Designing a nanobody against an integrase

The site on this integrase from Pseudomonadota is a mostly helical surface where oily side chains lie among charged and polar ones. A binder has to cover the oily groups without leaving the polar ones stripped of water and short of partners. All structures and binding effects described here are computed, and would need testing by experiment.

The target sequence, possibly a single domain, is: MVLNEVFGLLKSIGAVRSESEFSKDWLGRSECYLRSLRFVGTEPSISTIAVCASKLQHYGKRMCATHEHEYLGKRFLSLAEQCHAYINSTAEQTWMASL

The starting nanobody is: QVQLVESGGALVQPGGSLRLSCAASGFTFSNSSMRWYRQAPGKEREWVATIFGGDGETAYEDSVKGRFTISRDDARNTVYLQMNSLKPEDTAVYYCAKDEKFLEGGLIRKSWGQGTQVTVSS

Here is the predicted structure of the unmutated complex.
């Protein structure tokens, strides 16, 4: 799941300290959000993924402006693209299922 | 408390090799991105290499690509910088750094070691 990769990267650079902080401060959901998804066995909502993608794009573009952080910025932008791919795939499954 | 202790700096001839070590403590090492910087006399501190936590991806400054290799040993909480084909322009104090806090604007505050001197001369 793309959110696990985002969490791992953010933790490695000190952007979040824990999964609860990632759920609350980065995703804007309850601090239990990722834990609840695993327990119930459900996928994240499209709106949650969209918020994540938007933040990744915002910081990724700024980091790409510096030589020191260019590679990290590219990693953020790559993860944002994975978030957008998830959104498109999920939306496609939804309307195709109504056929 | 985060502690980073560099070692392995020495005087070497051009074309020589060195391996620097950075012993880390006071944090969960395997999840942390670690970096090497260097500062030559009269110059600003410059980034040399990064190894990311988790997946171990690496990135290098252009002037050291192909000559320097950053690596990590999570069992020993140690980051290494293998430096080959050393040139006089590699002469600097080398610093280990850990990312501490992601700041607004995409800046990252770091914890620093004390540095180890590398001198490349005949």
């Amino acid at each position: 799941m793309v959110l696990n990769e985002v969490f791992g990267l953010l933790k490695s650079i000190g952007a979040v300290r824990s999964e609860s902080e990632f759920s609350k401060d980065w995703l804007g959901r309850s601090e239990c959000y990722l834990r609840s998804l695993r327990f119930v066995g459900t996928e994240p909502s499209i709106s949650t993924i969209a918020v994540c993608a938007s933040k990744l794009q915002h910081y990724g573009k700024r980091m790409c402006a510096t030589h020191e952080h260019e590679y990290l910025g590219k990693r953020f932008l790559s993860l944002a693209e994975q978030c957008h791919a998830y959104i498109n795939s999920t939306a496609e499954q939804t309307w195709m299922a109504s056929l | 408390q985060v502690q980073l202790v560099e070692s392995g700096g020495a005087l070497v001839q051009p074309g020589g090799s060195l391996r620097l070590s950075c012993a880390a403590s006071g944090f969960t090492f395997s999840n942390s991105s670690m970096r090497w910087y260097r500062q030559a006399p009269g110059k600003e501190r410059e980034w040399v290499a990064t190894i990311f936590g988790g997946d171990g991806e690496t990135a290098y400054e252009d002037s050291v690509k192909g000559r320097f290799t950053i690596s990590r040993d999570d069992a020993r909480n140690t980051v290494y910088l293998q430096m080959n084909s050393l040139k006089p322009e590699d002469t600097a104090v080398y610093y280990c750094a850990k990312d501490e806090k992601f700041l607004e604007g995409g800046l990252i505050r770091k914890s620093w070691g004390q540095g180890t001197q590398v001198t490349v001369s005949s």

Numbering is sequential along each chain and follows no antibody scheme. Every substitution is in the nanobody, whose binding loops are CDR1, CDR2 and CDR3, and each variant is built from and compared with the best design so far.

The first variant changes Phe102 to Val in CDR3 and is strongly disfavored by the calculation. The phenylalanine ring lies in a hydrophobic pocket formed by the target's Ile13, Ala15, Tyr59, Met63 and Phe76. Valine is probably too short to fill it, and no reliable complex is predicted.

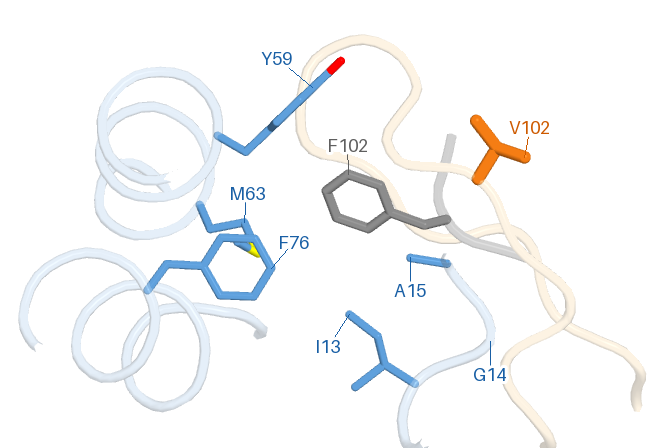
Phe102 to Val near target Ile13, Tyr59 and Phe76, with the old side chain gray, the new one orange and target residues blue. Only one of the repeated predictions is pictured each time, with dashes for its possible hydrogen bonds; the description keeps to bonds found in a majority of the models.

Combining Phe102 to Arg with Gly105 to Ser, also in CDR3, is expected to hurt badly. Arginine brings a charge to the oily pocket, while serine adds a side chain where glycine grazes the target's Tyr59 and Arg62. The nanobody's placement becomes uncertain, and either change could be responsible.

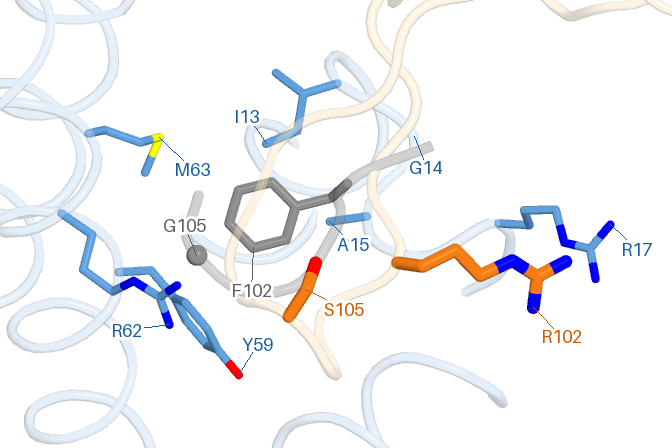
Phe102 to Arg and Gly105 to Ser near target Tyr59, Arg62 and Met63.

For Gly106 to Leu with Lys110 to Val, both in CDR3, the predicted effect is strongly negative. Gly106 skims the target's Tyr59, Met63 and His69, and Lys110 forms a salt bridge with target Glu68. Added bulk or lost charge might matter, but there is no dependable model to inspect.

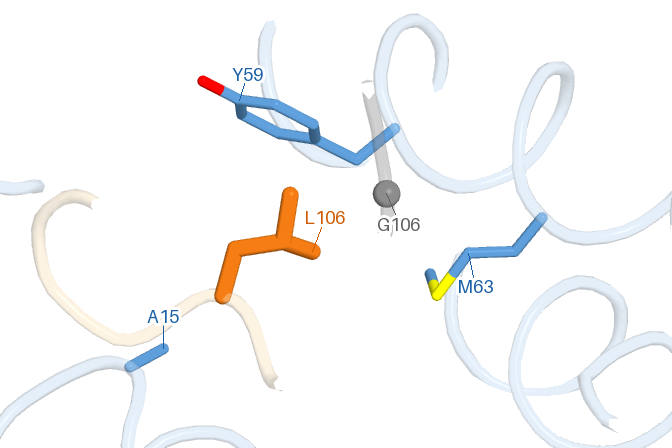
Gly106 to Leu, laid onto the earlier pose, near target Ala15, Tyr59 and Met63.

Phe102 to Leu is strongly favored by the calculation and gives the new best design so far. Leucine keeps the contacts with the target's Ala15, Tyr59 and Met63, gives up Ile13 and Phe76, and gains Trp26. Its branched tip may match the pocket better than a flat ring does, while reaching farther than valine.

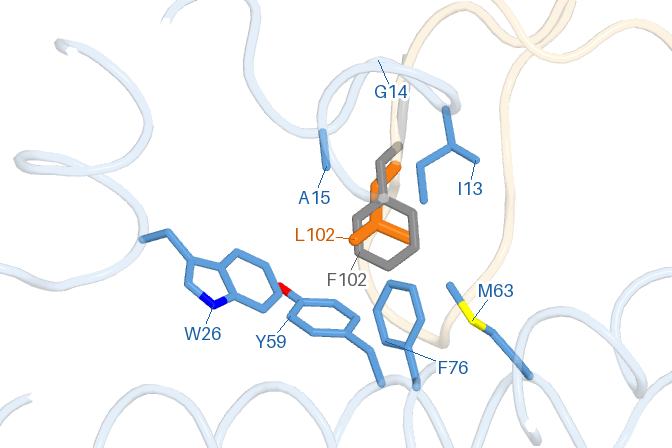
Phe102 to Leu among target Ala15, Trp26, Tyr59 and Met63.

With Leu102 carried forward, Asp55 to Arg in CDR2 and Glu100 to His in CDR3 together have a large negative predicted effect. Asp55 forms a salt bridge with target Arg75, whereas Glu100 only brushes target Ile13 and Gly14. Repulsion between the arginines is plausible, though the substitutions are not separated and no convincing complex emerges.

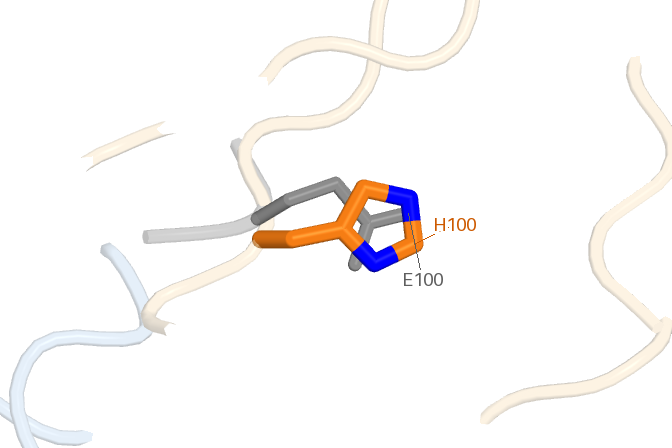
Glu100 to His, laid onto the earlier pose, with no target residue close enough to draw.

Leu102 to Asp is expected to hurt greatly. Leucine's packing against the target's Ala15, Trp26, Tyr59 and Met63 gives way to an uncertain binding arrangement. Aspartate has roughly leucine's shape, so the likely problem is the cost of moving a charge out of water into a hydrophobic pocket.

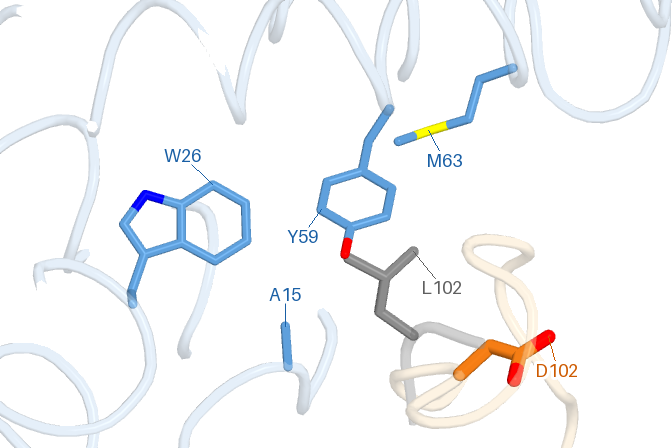
Leu102 to Asp among target Ala15, Trp26, Tyr59 and Met63.

Asp55 to Gln is strongly disfavored by the calculation. The salt bridge to target Arg75 disappears, and glutamine finds no lasting partner. Because this substitution comes alone, it suggests that polarity is not enough here and that aspartate's charge, perhaps with its short reach, matters.

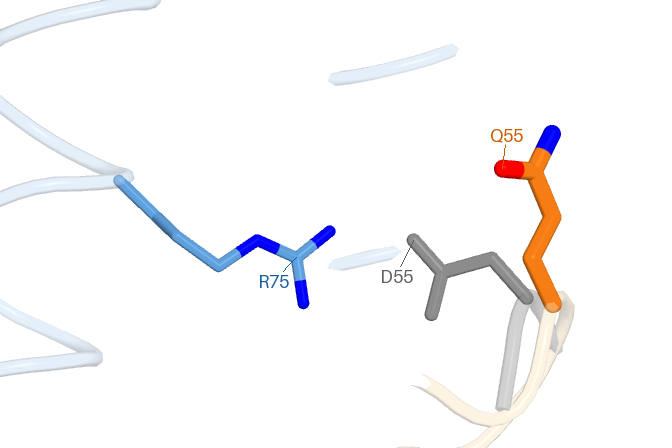
Asp55 to Gln beside target Arg75.

Leu102 to Met is predicted to make little difference, so leucine stays. Methionine keeps leucine's partners and adds the target's Ile13 and Phe76, while the nanobody's Glu57 gains packing against target Arg75. A flexible, medium-sized hydrophobic chain seems to suit the pocket too, but touching more residues does not by itself improve a design.

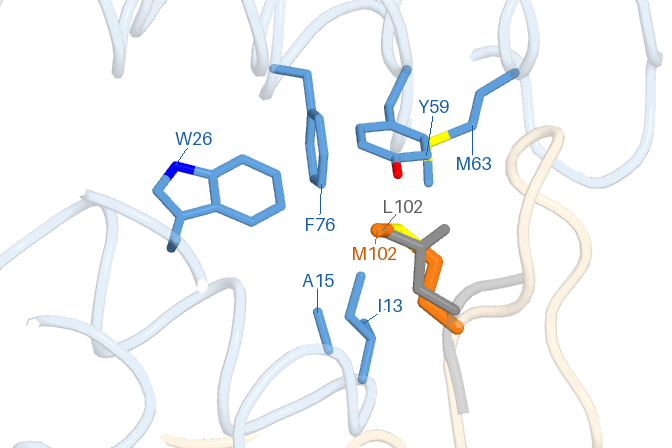
Leu102 to Met among target Ile13, Trp26, Tyr59 and Phe76.

Glu57 to Asp with Ala59 to Met, both in CDR2, is expected to hurt considerably. Glu57 hydrogen-bonds to target Tyr71 and forms a salt bridge with target Arg75, while Ala59 rests against that tyrosine. Both new residues still contact the tyrosine, and the nanobody's Leu102 gains target Phe76, but the salt bridge is lost. Aspartate may be too short, although methionine's bulk could also contribute.

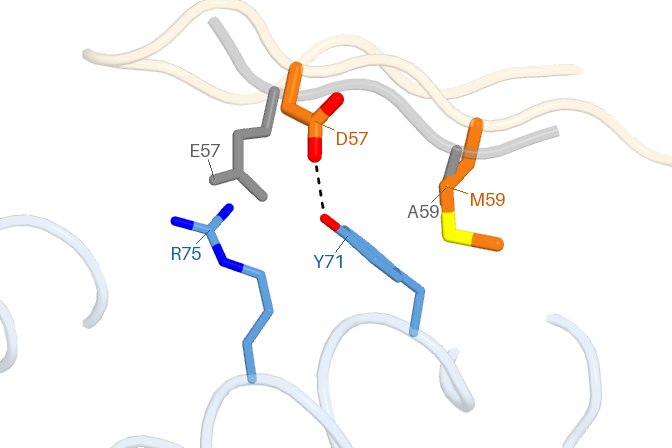
Glu57 to Asp and Ala59 to Met beside target Tyr71 and Arg75.

The predicted effect of Lys101 to Tyr, in CDR3, is strongly negative. Lysine makes only glancing contact with the target's Ile13 and Gly14, yet with tyrosine the nanobody cannot be placed reliably. The contacts do not explain this.

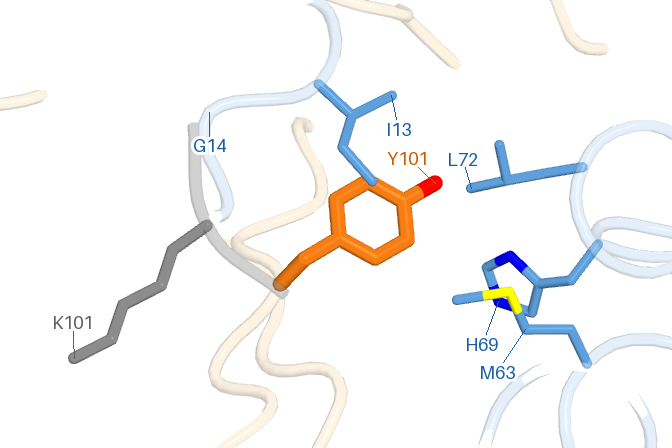
Lys101 to Tyr near target Ile13, Gly14 and His69.

Lys101 to Leu is heavily disfavored by the calculation. Again a residue with little target contact is replaced, and the modelled complex becomes doubtful. Since both an aromatic and an aliphatic replacement fare poorly, lysine may help maintain the loop shape that presents neighboring Leu102.

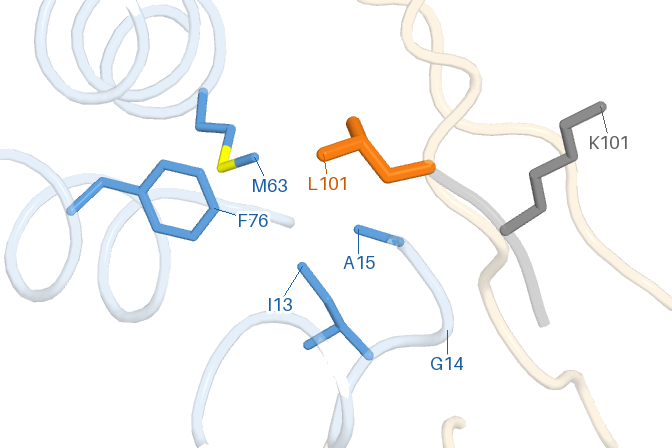
Lys101 to Leu near target Ile13, Gly14 and Met63.

Changing Arg35 to Leu in CDR1 is about neutral in the calculation, and arginine is retained. Light contact with the target's Glu68, His69 and Leu72 becomes light contact with its Tyr71. Elsewhere, the nanobody's Trp47 leaves target His67, its Glu57 loses the hydrogen bond to target Tyr71, and its Leu102 leaves target Met63. Apparently some modelled contacts can go at little net cost.

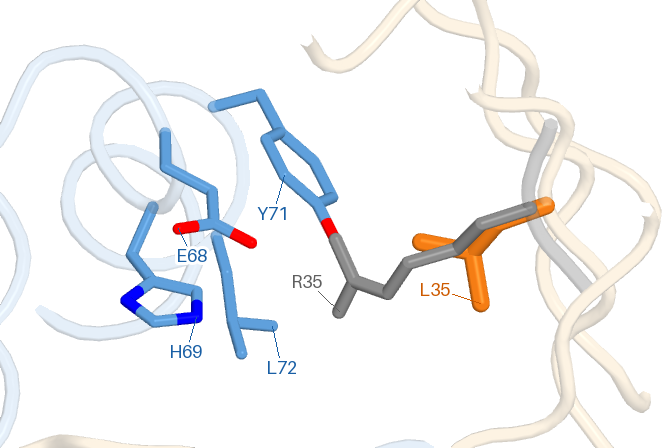
Arg35 to Leu near target Glu68, His69, Tyr71 and Leu72.

Glu57 to Phe, paired with Leu103 to Ile in CDR3, has a large negative predicted effect. Phenylalanine lies against target Tyr71 but offers neither the hydrogen bond to it nor the salt bridge to target Arg75. Position 103 just grazes target Tyr59 in either form, so the lost polar interactions are the likelier cause, though this is not isolated.

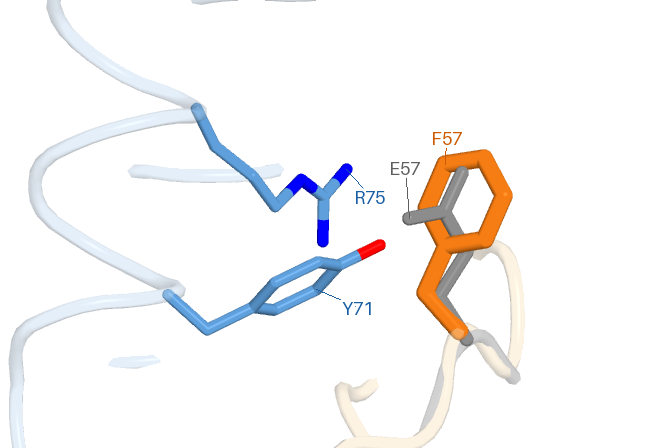
Glu57 to Phe beside target Tyr71 and Arg75.

In CDR3, Gly106 to Phe together with Ile108 to His is expected to hurt severely. Gly106 lies lightly against the target's Tyr59, Arg62, Met63 and His69, and Ile108 packs against target Ile13 and His69. No trustworthy complex is predicted. The phenyl ring may crowd the surface, or the more polar histidine may replace isoleucine poorly.

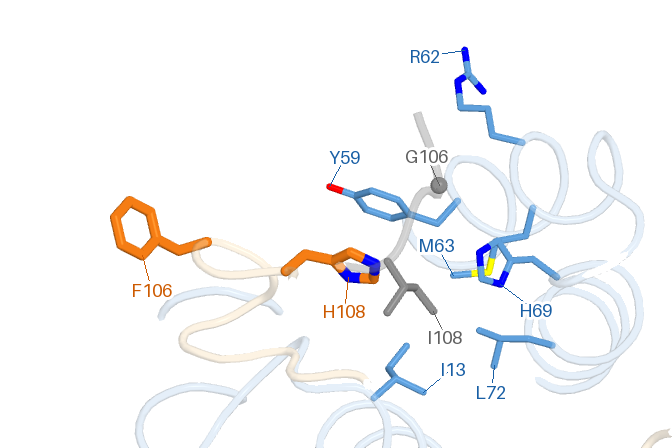
Gly106 to Phe and Ile108 to His, laid onto the earlier pose, near target Ile13, Met63 and His69.

Gly105 to Leu is strongly disfavored by the calculation. Glycine brushes target Arg62, and leucine adds only a faint touch on target Met63, while the nanobody's Leu102 loses target Trp26. Glycine allows backbone angles that other residues resist, so replacing it may reshape the loop and shift Leu102 in its pocket.

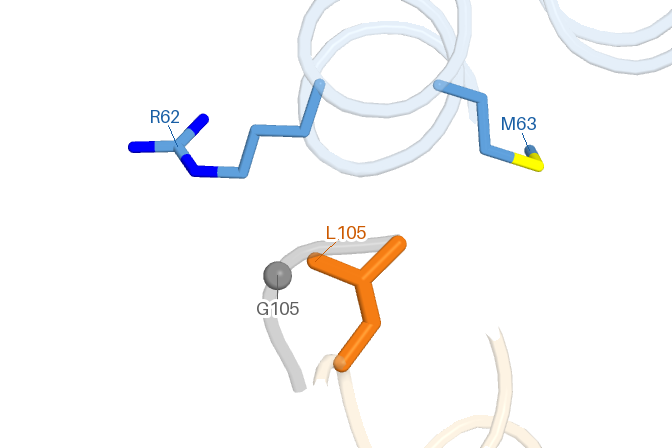
Gly105 to Leu beside target Arg62 and Met63.

For Leu102 to Trp, the predicted effect is large and negative. Leucine nestles among the target's Ala15, Trp26, Tyr59 and Met63, but with tryptophan the nanobody has no clear position on the target. The double ring is probably too big for the pocket, so size seems to matter as well as oiliness.

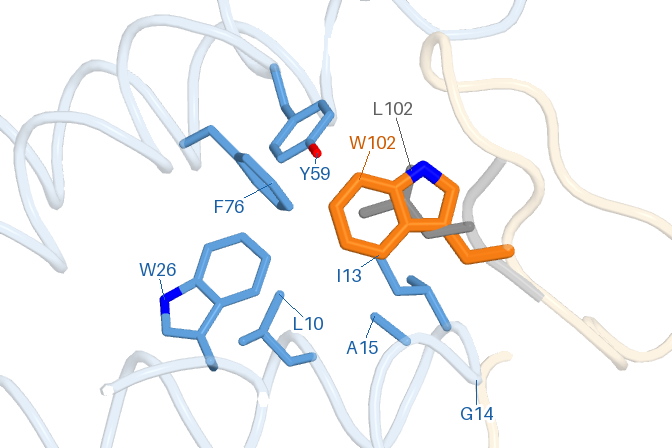
Leu102 to Trp near target Ala15, Trp26, Tyr59 and Phe76.

Asn31 to Glu, in CDR1, is expected to help, and this variant becomes the best design so far. Asparagine already rests against target Lys11, and glutamate keeps that packing while adding a salt bridge. The new charge pair probably explains the gain, which comes even though the nanobody's Leu102 loses contact with target Met63.

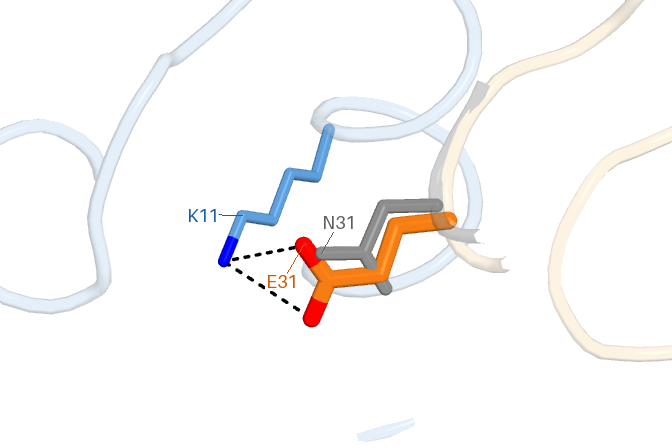
Asn31 to Glu beside target Lys11.

Leu107 to Gly with Lys110 to His, both in CDR3, is favored by the calculation, and both substitutions are carried forward. Position 107 only skims target His69 either way, and the salt bridge from position 110 to target Glu68 fades to a light touch. Meanwhile, the nanobody's Arg35 gains a hydrogen bond to target His69, and its Ile108 reaches target Leu72. The loop may settle into a fit that outweighs the lost charge pair, but neither substitution can be credited alone.

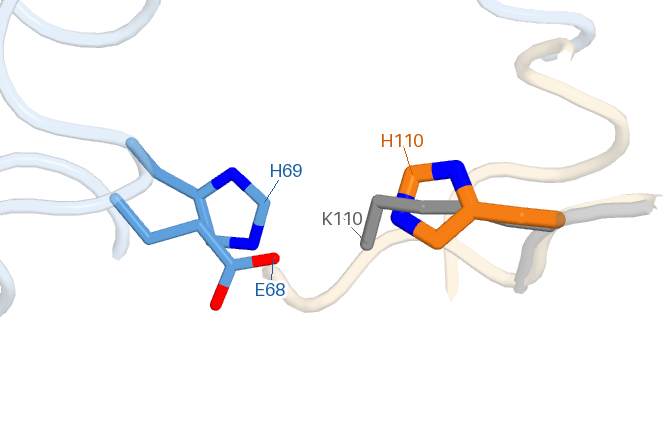
Lys110 to His beside target Glu68 and His69.

Ser33 to Tyr, in CDR1, is expected to hurt greatly. Serine makes several hydrogen bonds to target Ser12, of which tyrosine keeps only the one between the backbones. Tyrosine adds packing against target Ile13 and Leu72 and a hydrogen bond to target Arg75. However, the nanobody's Phe52 leaves target Leu9 and Leu72, and its Arg35 loses the bond to target His69, suggesting that the large ring displaces its neighbors.

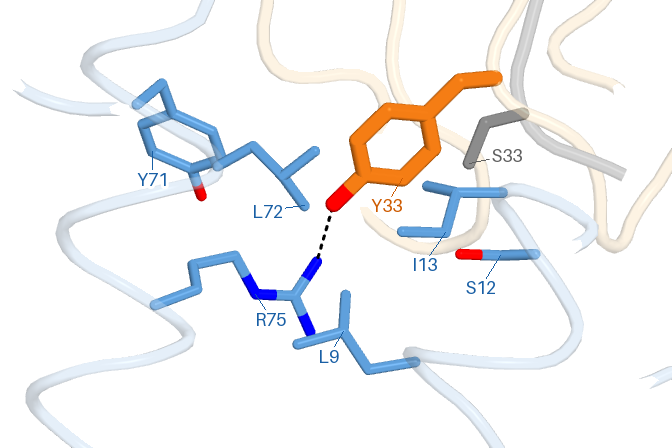
Ser33 to Tyr near target Ser12, Ile13, Leu72 and Arg75.

The best design overall combines Asn31 to Glu, Phe102 to Leu, Leu107 to Gly and Lys110 to His. The calculation strongly favors it over the starting nanobody and predicts its interface with confidence.

Its sequence is: QVQLVESGGALVQPGGSLRLSCAASGFTFSESSMRWYRQAPGKEREWVATIFGGDGETAYEDSVKGRFTISRDDARNTVYLQMNSLKPEDTAVYYCAKDEKLLEGGGIRHSWGQGTQVTVSS

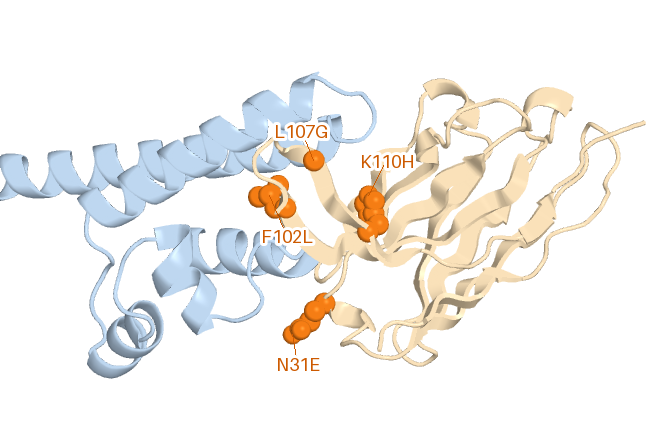
The final complex, with the target pale blue, the nanobody pale orange and the side chains that differ from the start as orange spheres.

Against this target, the predictions favor a medium-sized hydrophobic side chain, leucine or methionine, at nanobody position 102, in the pocket lined by target Ala15, Trp26 and Tyr59. They favor acidic partners for the target's positive charges, with Glu31 facing target Lys11, and Asp55 and Glu57 near target Arg75. Small, polar Ser33 suits target Ser12. The nanobody's Phe52 and Ile108 cover the oily surface around target Leu72, and its framework Tyr37 and Trp47 meet target Glu68, though none of these four is tested alone. In CDR3, the predictions favor keeping Lys101 and the glycines at 105 and 106, and pairing Gly107 with His110. They disfavor a charged, short or aromatic residue at 102, loss of the acid at 55, and bulk at 33, 105 and probably 106, even when that bulk brings new contacts.